User: The target is an SGNH/GDSL hydrolase family protein from an unclassified Sphingomonas.

Target sequence: MVVAYGDSITDASSCAEDAPVQCRWGDVLGRRFAQAAMPHVVVTQAIGGNRLLNRGRGPSALERFDRDVLAVPGVSHVLLLEGVNDLAGIGPDNPIGAEDLIAGYRQIVARAREHHLKIFISPILPWKNSSRHTAEREEVRLAVNNWIRTSGAFDAVIEFDRVVADPADPSQIAARYNTGDSLHPNADGKIAMANAIDLGLFRDAPRHTYQANMTGCEKSATSPTNAHISSTRGRVSPRRH

Starting binder sequence: DYELDVSLYEMPDMPDKLLQTIVIHYIDDNGNEQVKYYFADVPKDKAEEIKQETYNAMAEKLRQ

The predicted pose of the binder on its target:
Amino acid sequence: MVVAYGDSITDASSCAEDAPVQCRWGDVLGRRFAQAAMPHVVVTQAIGGNRLLNRGRGPSALERFDRDVLAVPGVSHVLLLEGVNDLAGIGPDNPIGAEDLIAGYRQIVARAREHHLKIFISPILPWKNSSRHTAEREEVRLAVNNWIRTSGAFDAVIEFDRVVADPADPSQIAARYNTGDSLHPNADGKIAMANAIDLGLFRDAPRHTYQANMTGCEKSATSPTNAHISSTRGRVSPRRH
Amino acid sequence: DYELDVSLYEMPDMPDKLLQTIVIHYIDDNGNEQVKYYFADVPKDKAEEIKQETYNAMAEKLRQ
């Protein structure tokens, strides 16, 4: 199972009326797998307005990861596209910066790797001219996207942001892919996003799992196996007066 | 009541540090589930000490 994990950009289906099936980029990817005779199936786990860090609409991506990703039978890969609704929510009541989003992405990576999942990410899509875009929020998007590309934290980076970007101004969605709100890609945009995915990313079996079954192979596990180190947990009750 | 979790994770992009994650789970006065996350980078050589200190400080704050 491959989980398409995200918000309205991942959940929204704005197909042309004559389209034979759903046009979510995860649906297009699933059809690409079938056409390539690959056994992979895509499950879309997306909530319109969803945030990485906090409750925008529904539980945050951090909060719902166990329910919506780990609980999917036979999950092996996660493709994350989250963060634009976190940007849209920056304000006095939610003073998050790039470091907060980066820490949230690191937590997703840690959980995925603890459970031997491949974790792929897209940088946050262009959104200039959308109703909640500001220069300050755009600076956060650019800092996060630079970290996504340069950190080496993910098993792959899938550059959906570049796929749908206006070549004259990469801060905005290209007109041919814009639903009109400068935030959501249309059907052509979602198809272009899904077609940009290298299917070779899904053919690699976890080498660690294969070697763990071999007699006499005691040393040098080649993949990260456990990101979690330790916890201190407890129940805390407020004092009574 | 609060459920308080302070956990340490490896970070693939910062091998000299660990990610400390604070999770506070509670039911608010309206009966709604609330979950709060706080993050810090901590030095590996002090990480267990910092985790325990963070837990104790946060637990005291939540008791108030």

Model: All structures and changes in binding discussed here are computational predictions, not laboratory measurements.

User: Does D5E+E10A weaken the interaction between the binder and the target?

Model: Yes, it is predicted to, so the starting design remains the baseline. On the binder's first strand, D5 forms a salt bridge with target R233. The longer E5 touches R233 and S231 but loses that bridge. In the following loop, A10 keeps the backbone hydrogen bond to target A227 but gives up E10's contact with I229. The lost bridge is a plausible cause, though this trial cannot separate the mutations.

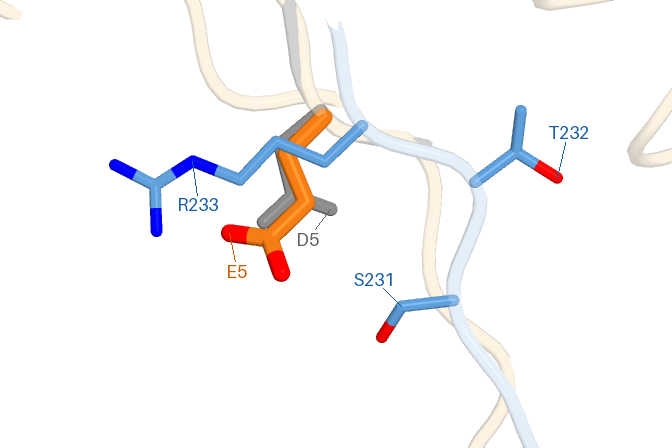
D5E near target S231, T232 and R233, with the old side chain in gray, the new one in orange and target residues in blue. Each close-up shows one of several predicted models, with close polar atoms joined by dashes; a bond that most other predictions lack is treated as absent in the text.

User: Could E48I weaken the interaction with the target?

Model: Yes, it likely weakens it greatly. E48, in the binder's helix, hydrogen-bonds to target S230, which an isoleucine side chain cannot do. The variant has no reliable predicted placement, so that explanation is an inference.

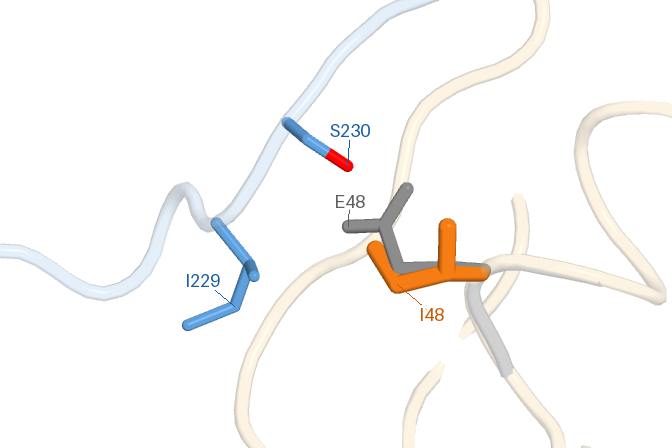
E48I overlaid on the baseline's pose, beside target I229 and S230.

User: For binding to the target, is the Y9S variant an upgrade or a downgrade?

Model: A large predicted downgrade. Y9 ends the binder's first strand and lies against target Q107, A110, A227 and H228, linking a helix to a loop. The new binding arrangement is uncertain, but serine is probably too small to span that space.

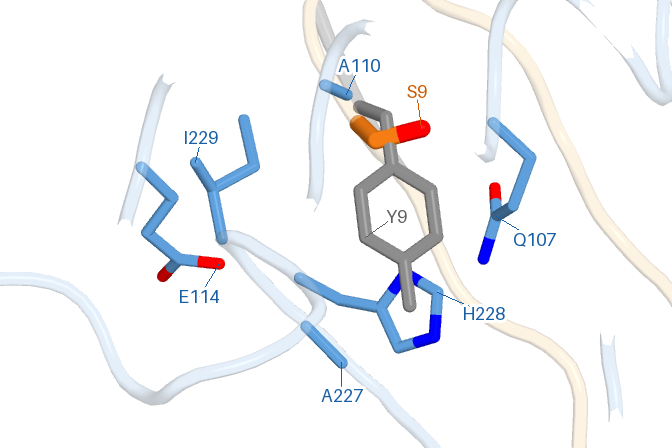
Y9S with target Q107, A110, E114, A227, H228 and I229.

User: Does S7L weaken the interaction?

Model: Yes, the modelled interaction is weaker. Binder S7, also on the first strand, touches and hydrogen-bonds to target S231. Leucine removes the hydroxyl and adds bulk among polar neighbours. Either could matter, and the variant's pose is too uncertain to tell.

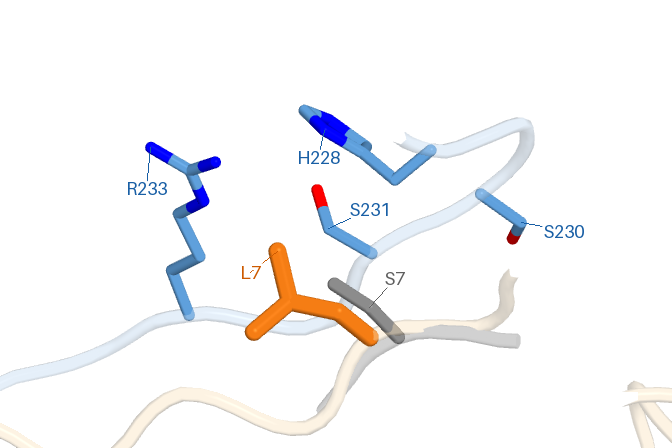
S7L with target H228, S230, S231 and R233.

User: Could M11Q+V35L weaken the interaction?

Model: Yes, it likely does. Binder M11, in the loop, rests against target R106, while V35 on the third strand meets target E63. Glutamine is more polar than methionine, and leucine is larger and less suited to strands than valine. With two mutations and no dependable pose, neither can be singled out.

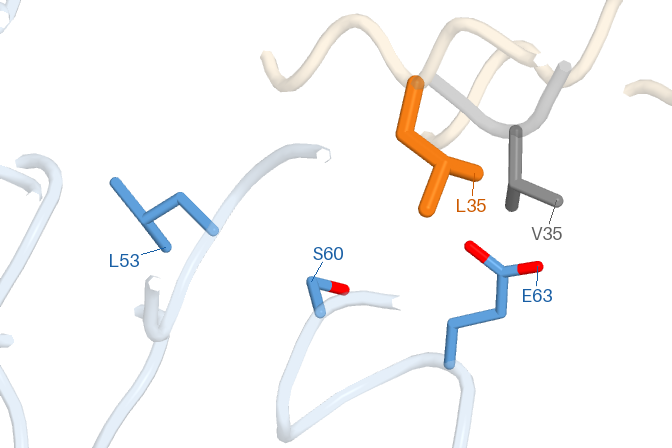
V35L with target L53, S60 and E63.

User: Is K51R an upgrade or a downgrade?

Model: A predicted downgrade. From the binder's helix, K51 hydrogen-bonds to target S230 and T232 and touches S231, and arginine keeps all of this. However, the bonds from binder S7 to target S231 and binder Q52 to target T232 disappear, while binder P12 gains contact with target R113. The broader guanidinium group may disturb the polar network around it.

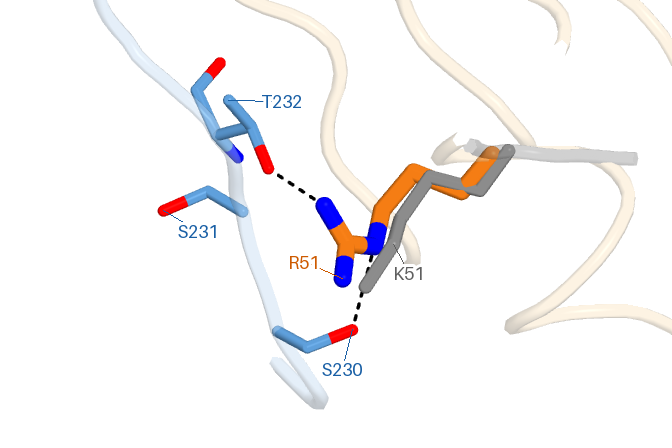
K51R with target S230, S231 and T232.

User: Does Y37A weaken the interaction?

Model: Yes, according to the prediction. Y37, on the binder's third strand, leans on L62 in a target helix. The variant cannot be placed with confidence, but removing the ring would presumably leave that leucine less covered.

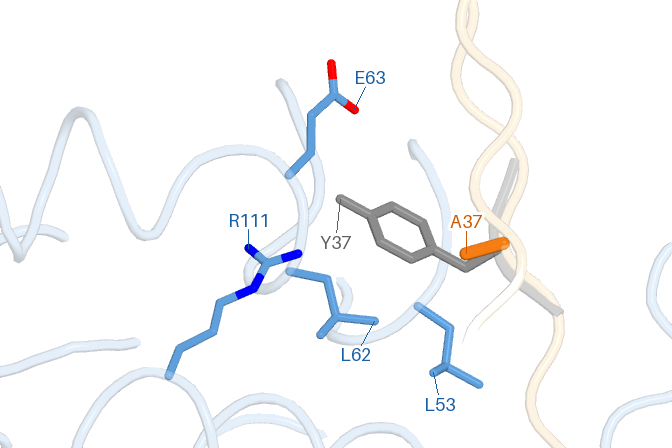
Y37A overlaid on the baseline's pose, with target L53, L62, E63 and R111.

User: Could Y37F weaken the interaction?

Model: Unlikely; it is expected to strengthen it, and this variant becomes the baseline. F37 keeps the contact with target L62 and also touches E63. Together with the alanine result, this suggests that the ring is useful here and that the largely nonpolar contact does better without a hydroxyl.

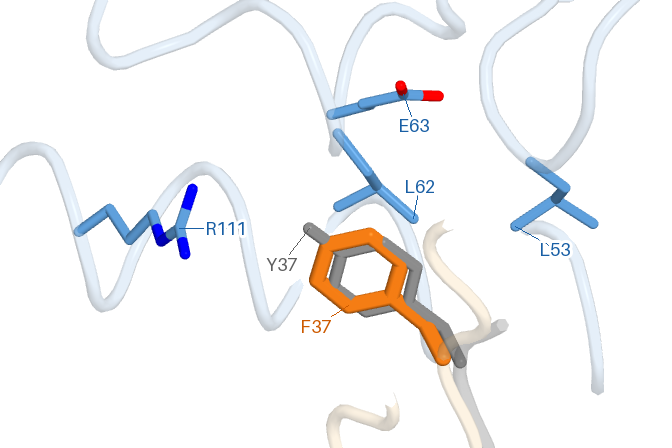
Y37F with target L53, L62, E63 and R111.

User: Is Y2F an upgrade or a downgrade?

Model: Neither; it is a predicted sideways move, so the baseline keeps Y2. Near the start of the binder's first strand, both residues make a backbone hydrogen bond with target V236 and lie against P238. The hydroxyl seems to contribute little.

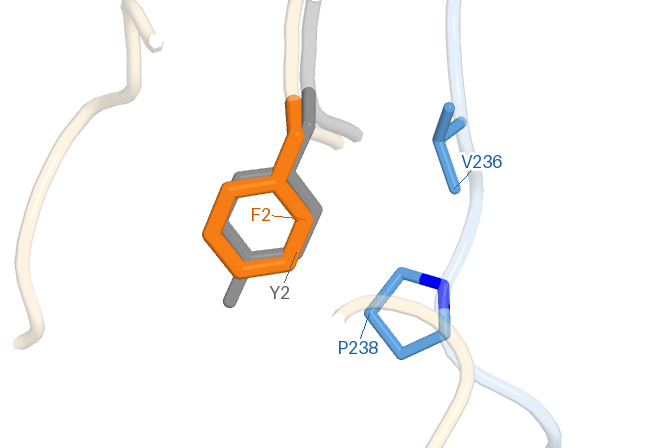
Y2F with target V236 and P238.

User: Does E48F weaken the interaction?

Model: Yes, the computed interaction is far weaker, with no trustworthy pose. Like isoleucine, phenylalanine cannot replace binder E48's hydrogen bond to target S230. Two differently shaped hydrophobic residues faring so poorly suggests that this position needs a polar group.

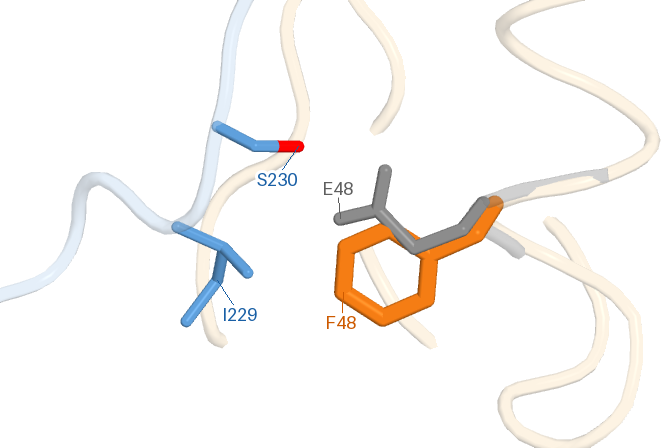
E48F overlaid on the baseline's pose, beside target I229 and S230.

User: Could E10A alone weaken the interaction?

Model: Unlikely; the prediction is for stronger binding, and it joins Y37F in the baseline. Binder A10 keeps the backbone bond to target A227 and the contact with I229, though it no longer otherwise rests on A227. Nearby, binder M11 gains contact with target V109, and binder D13 fits against target W147. Dropping a charged side chain with no salt bridge to the target may let the loop settle. This also points to D5E as the liability in the first trial, although the baseline has since changed.

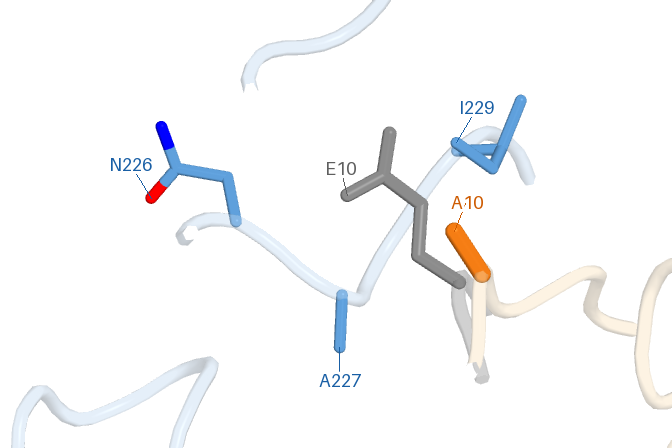
E10A with target N226, A227 and I229.

User: Is Y2A+Y9W an upgrade or a downgrade?

Model: A predicted upgrade, and both mutations are carried forward. Binder A2 loses the contact with target P238 but keeps the backbone bond to V236. In the baseline, Y9 touches target A110, A227 and H228. W9 retains these, extends to Q107 and R111, and hydrogen-bonds to Q107. Elsewhere, binder E33 gains a salt bridge with target R55 but sits near the like-charged E63, and binder S7 loses its bond to target S231. A larger ring filling the site would fit the poor result with serine, but neither mutation is tested alone.

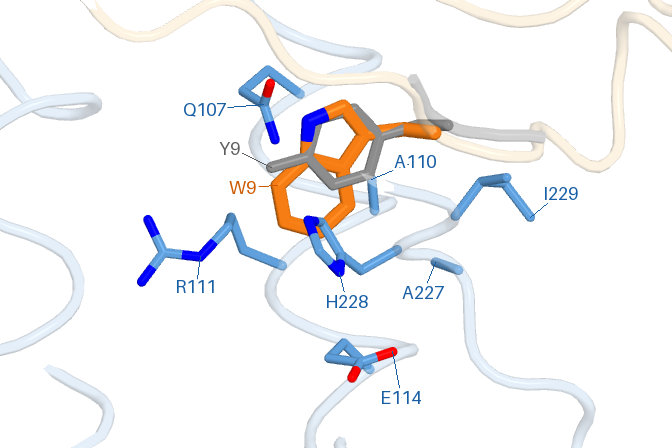
Y9W with target Q107, A110, R111, E114, A227, H228 and I229.

User: Does F39W+L62A weaken the interaction?

Model: Yes, the predicted loss is large. F39, on the binder's third strand, nestles among target L62, A103, G104 and Q107. W39 keeps only A103 of these and moves toward E99 and D100, hydrogen-bonding to D100. Binder W9 also loses its bond to target Q107. The binder's own L62, in its helix, touches target V236, as does the alanine replacing it. Tryptophan may be too big for the F39 site, though L62A could share the blame.

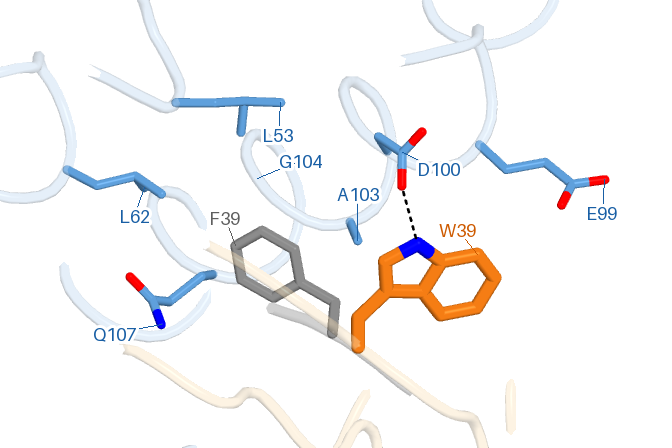
F39W with target L53, L62, E99, D100, A103, G104 and Q107.

User: Could L8I+D41E weaken the interaction?

Model: Unlikely; predicted binding stays similar, and the baseline stands. On the binder's first strand, I8 preserves L8's backbone bonds to target I229 and S230 and adds contact with I229. On the third strand, E41 preserves D41's salt bridge with target R106. Both mutations conserve the existing chemistry.

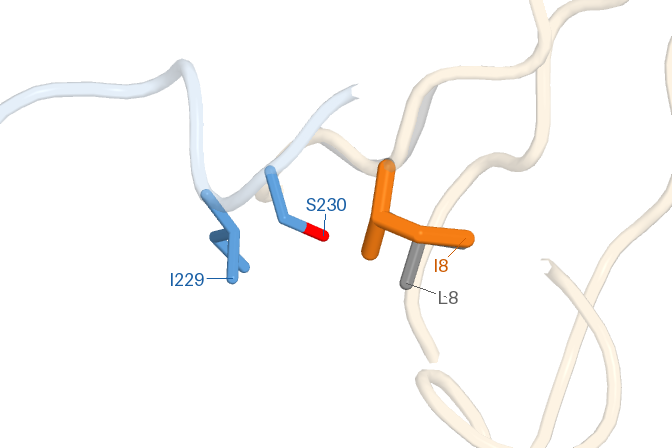
L8I with target I229 and S230.

User: Is D41E alone an upgrade or a downgrade?

Model: Neither in the prediction, so D41 stays. Either acid pairs with target R106, suggesting that charge matters more than length here. Binder D1 gains a salt bridge with target R235 and binder M11 loses contact with target V109, with little net effect.

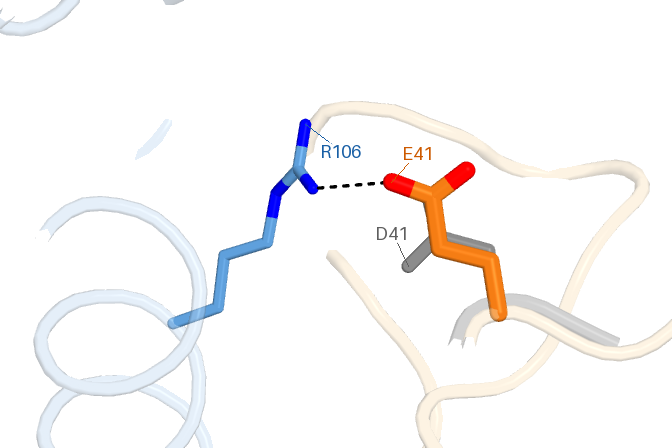
D41E with target R106.

User: Does P12K weaken the interaction?

Model: Yes, it is predicted to weaken it sharply, and the binder shifts position. P12, in the binder's loop, sits against target V109, R113 and A153. K12 instead makes a hydrogen bond involving the backbone with target N226, and binder W9 loses its contacts with target Q107 and A110. Proline probably holds the loop in shape, whereas lysine adds flexibility and a positive charge that R113 could repel.

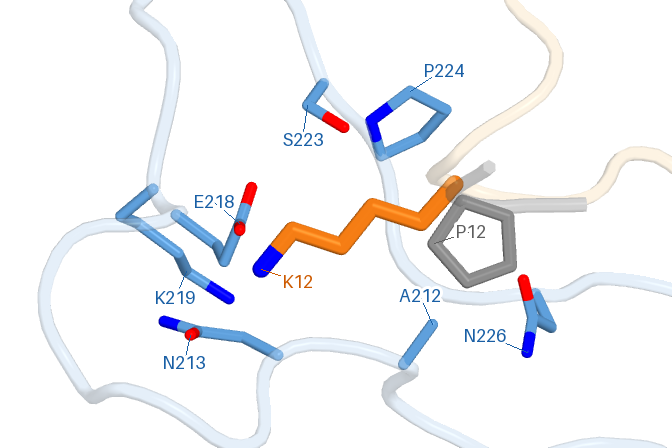
P12K with the old binder overlaid on the new pose, near target A212, N213, E218, K219, S223, P224 and N226.

User: Could L8I alone weaken the interaction?

Model: Unlikely; modelled binding is about the same, so L8 stays. Binder I8 again keeps the backbone bonds to target I229 and S230 and adds contact with I229, while binder M11 loses touch with target V109. This position seems to work mainly through its backbone.

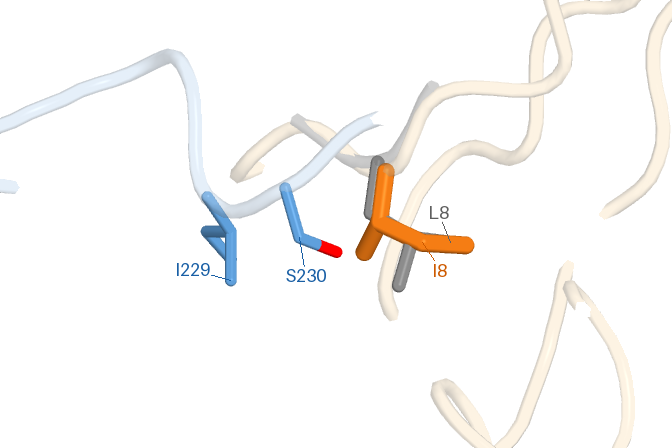
L8I with target I229 and S230.

User: Which design is best overall?

Model: The baseline carrying Y2A+Y9W+E10A+Y37F. It is predicted to bind far better than the starting design, with a confidently modelled interface.

Final binder sequence: DAELDVSLWAMPDMPDKLLQTIVIHYIDDNGNEQVKFYFADVPKDKAEEIKQETYNAMAEKLRQ

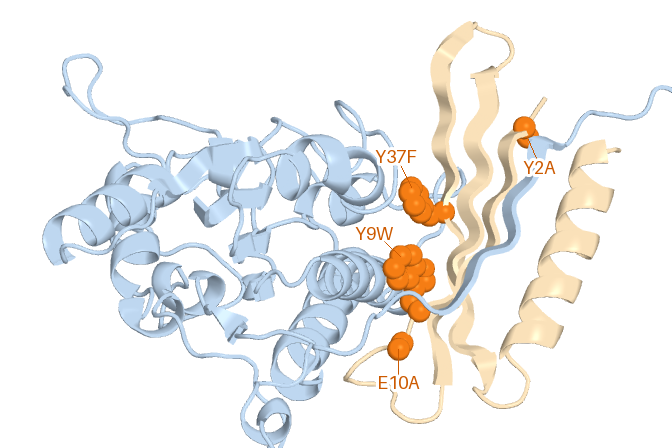
The whole final complex, with the target in pale blue, the binder in pale orange and side chains that differ from the start as orange spheres.

User: What does this target want from a binder?

Model: The predictions favor a binder strand that pairs with the target's I229 to V236 strand through the backbones of binder positions 2, 4, 6 and 8, with position 10 bonding to target A227. Some of these side chains can vary: position 8 accepts leucine or isoleucine, and alanine does better than glutamate at 10.

They favor a large aromatic at binder position 9, between target Q107, A110 and H228, and phenylalanines at 37 and 39 over target L62 and its neighbouring helix. The binder's loop does well with P12 against target V109, R113 and A153, while D13 and either acid at 41 pair with target R106. Along the target's strand, the preferred partners are polar: binder D5 for R233, S7 for S231, E48 for S230, and K51 for S230 and T232.

The predictions most strongly disfavor hydrophobic residues at binder position 48, serine at 9 and lysine at 12. Leucine at 7, alanine at 37 and arginine at 51 are also worth avoiding. Glutamate at 5 and tryptophan at 39 are suspect, though each appears only alongside another mutation.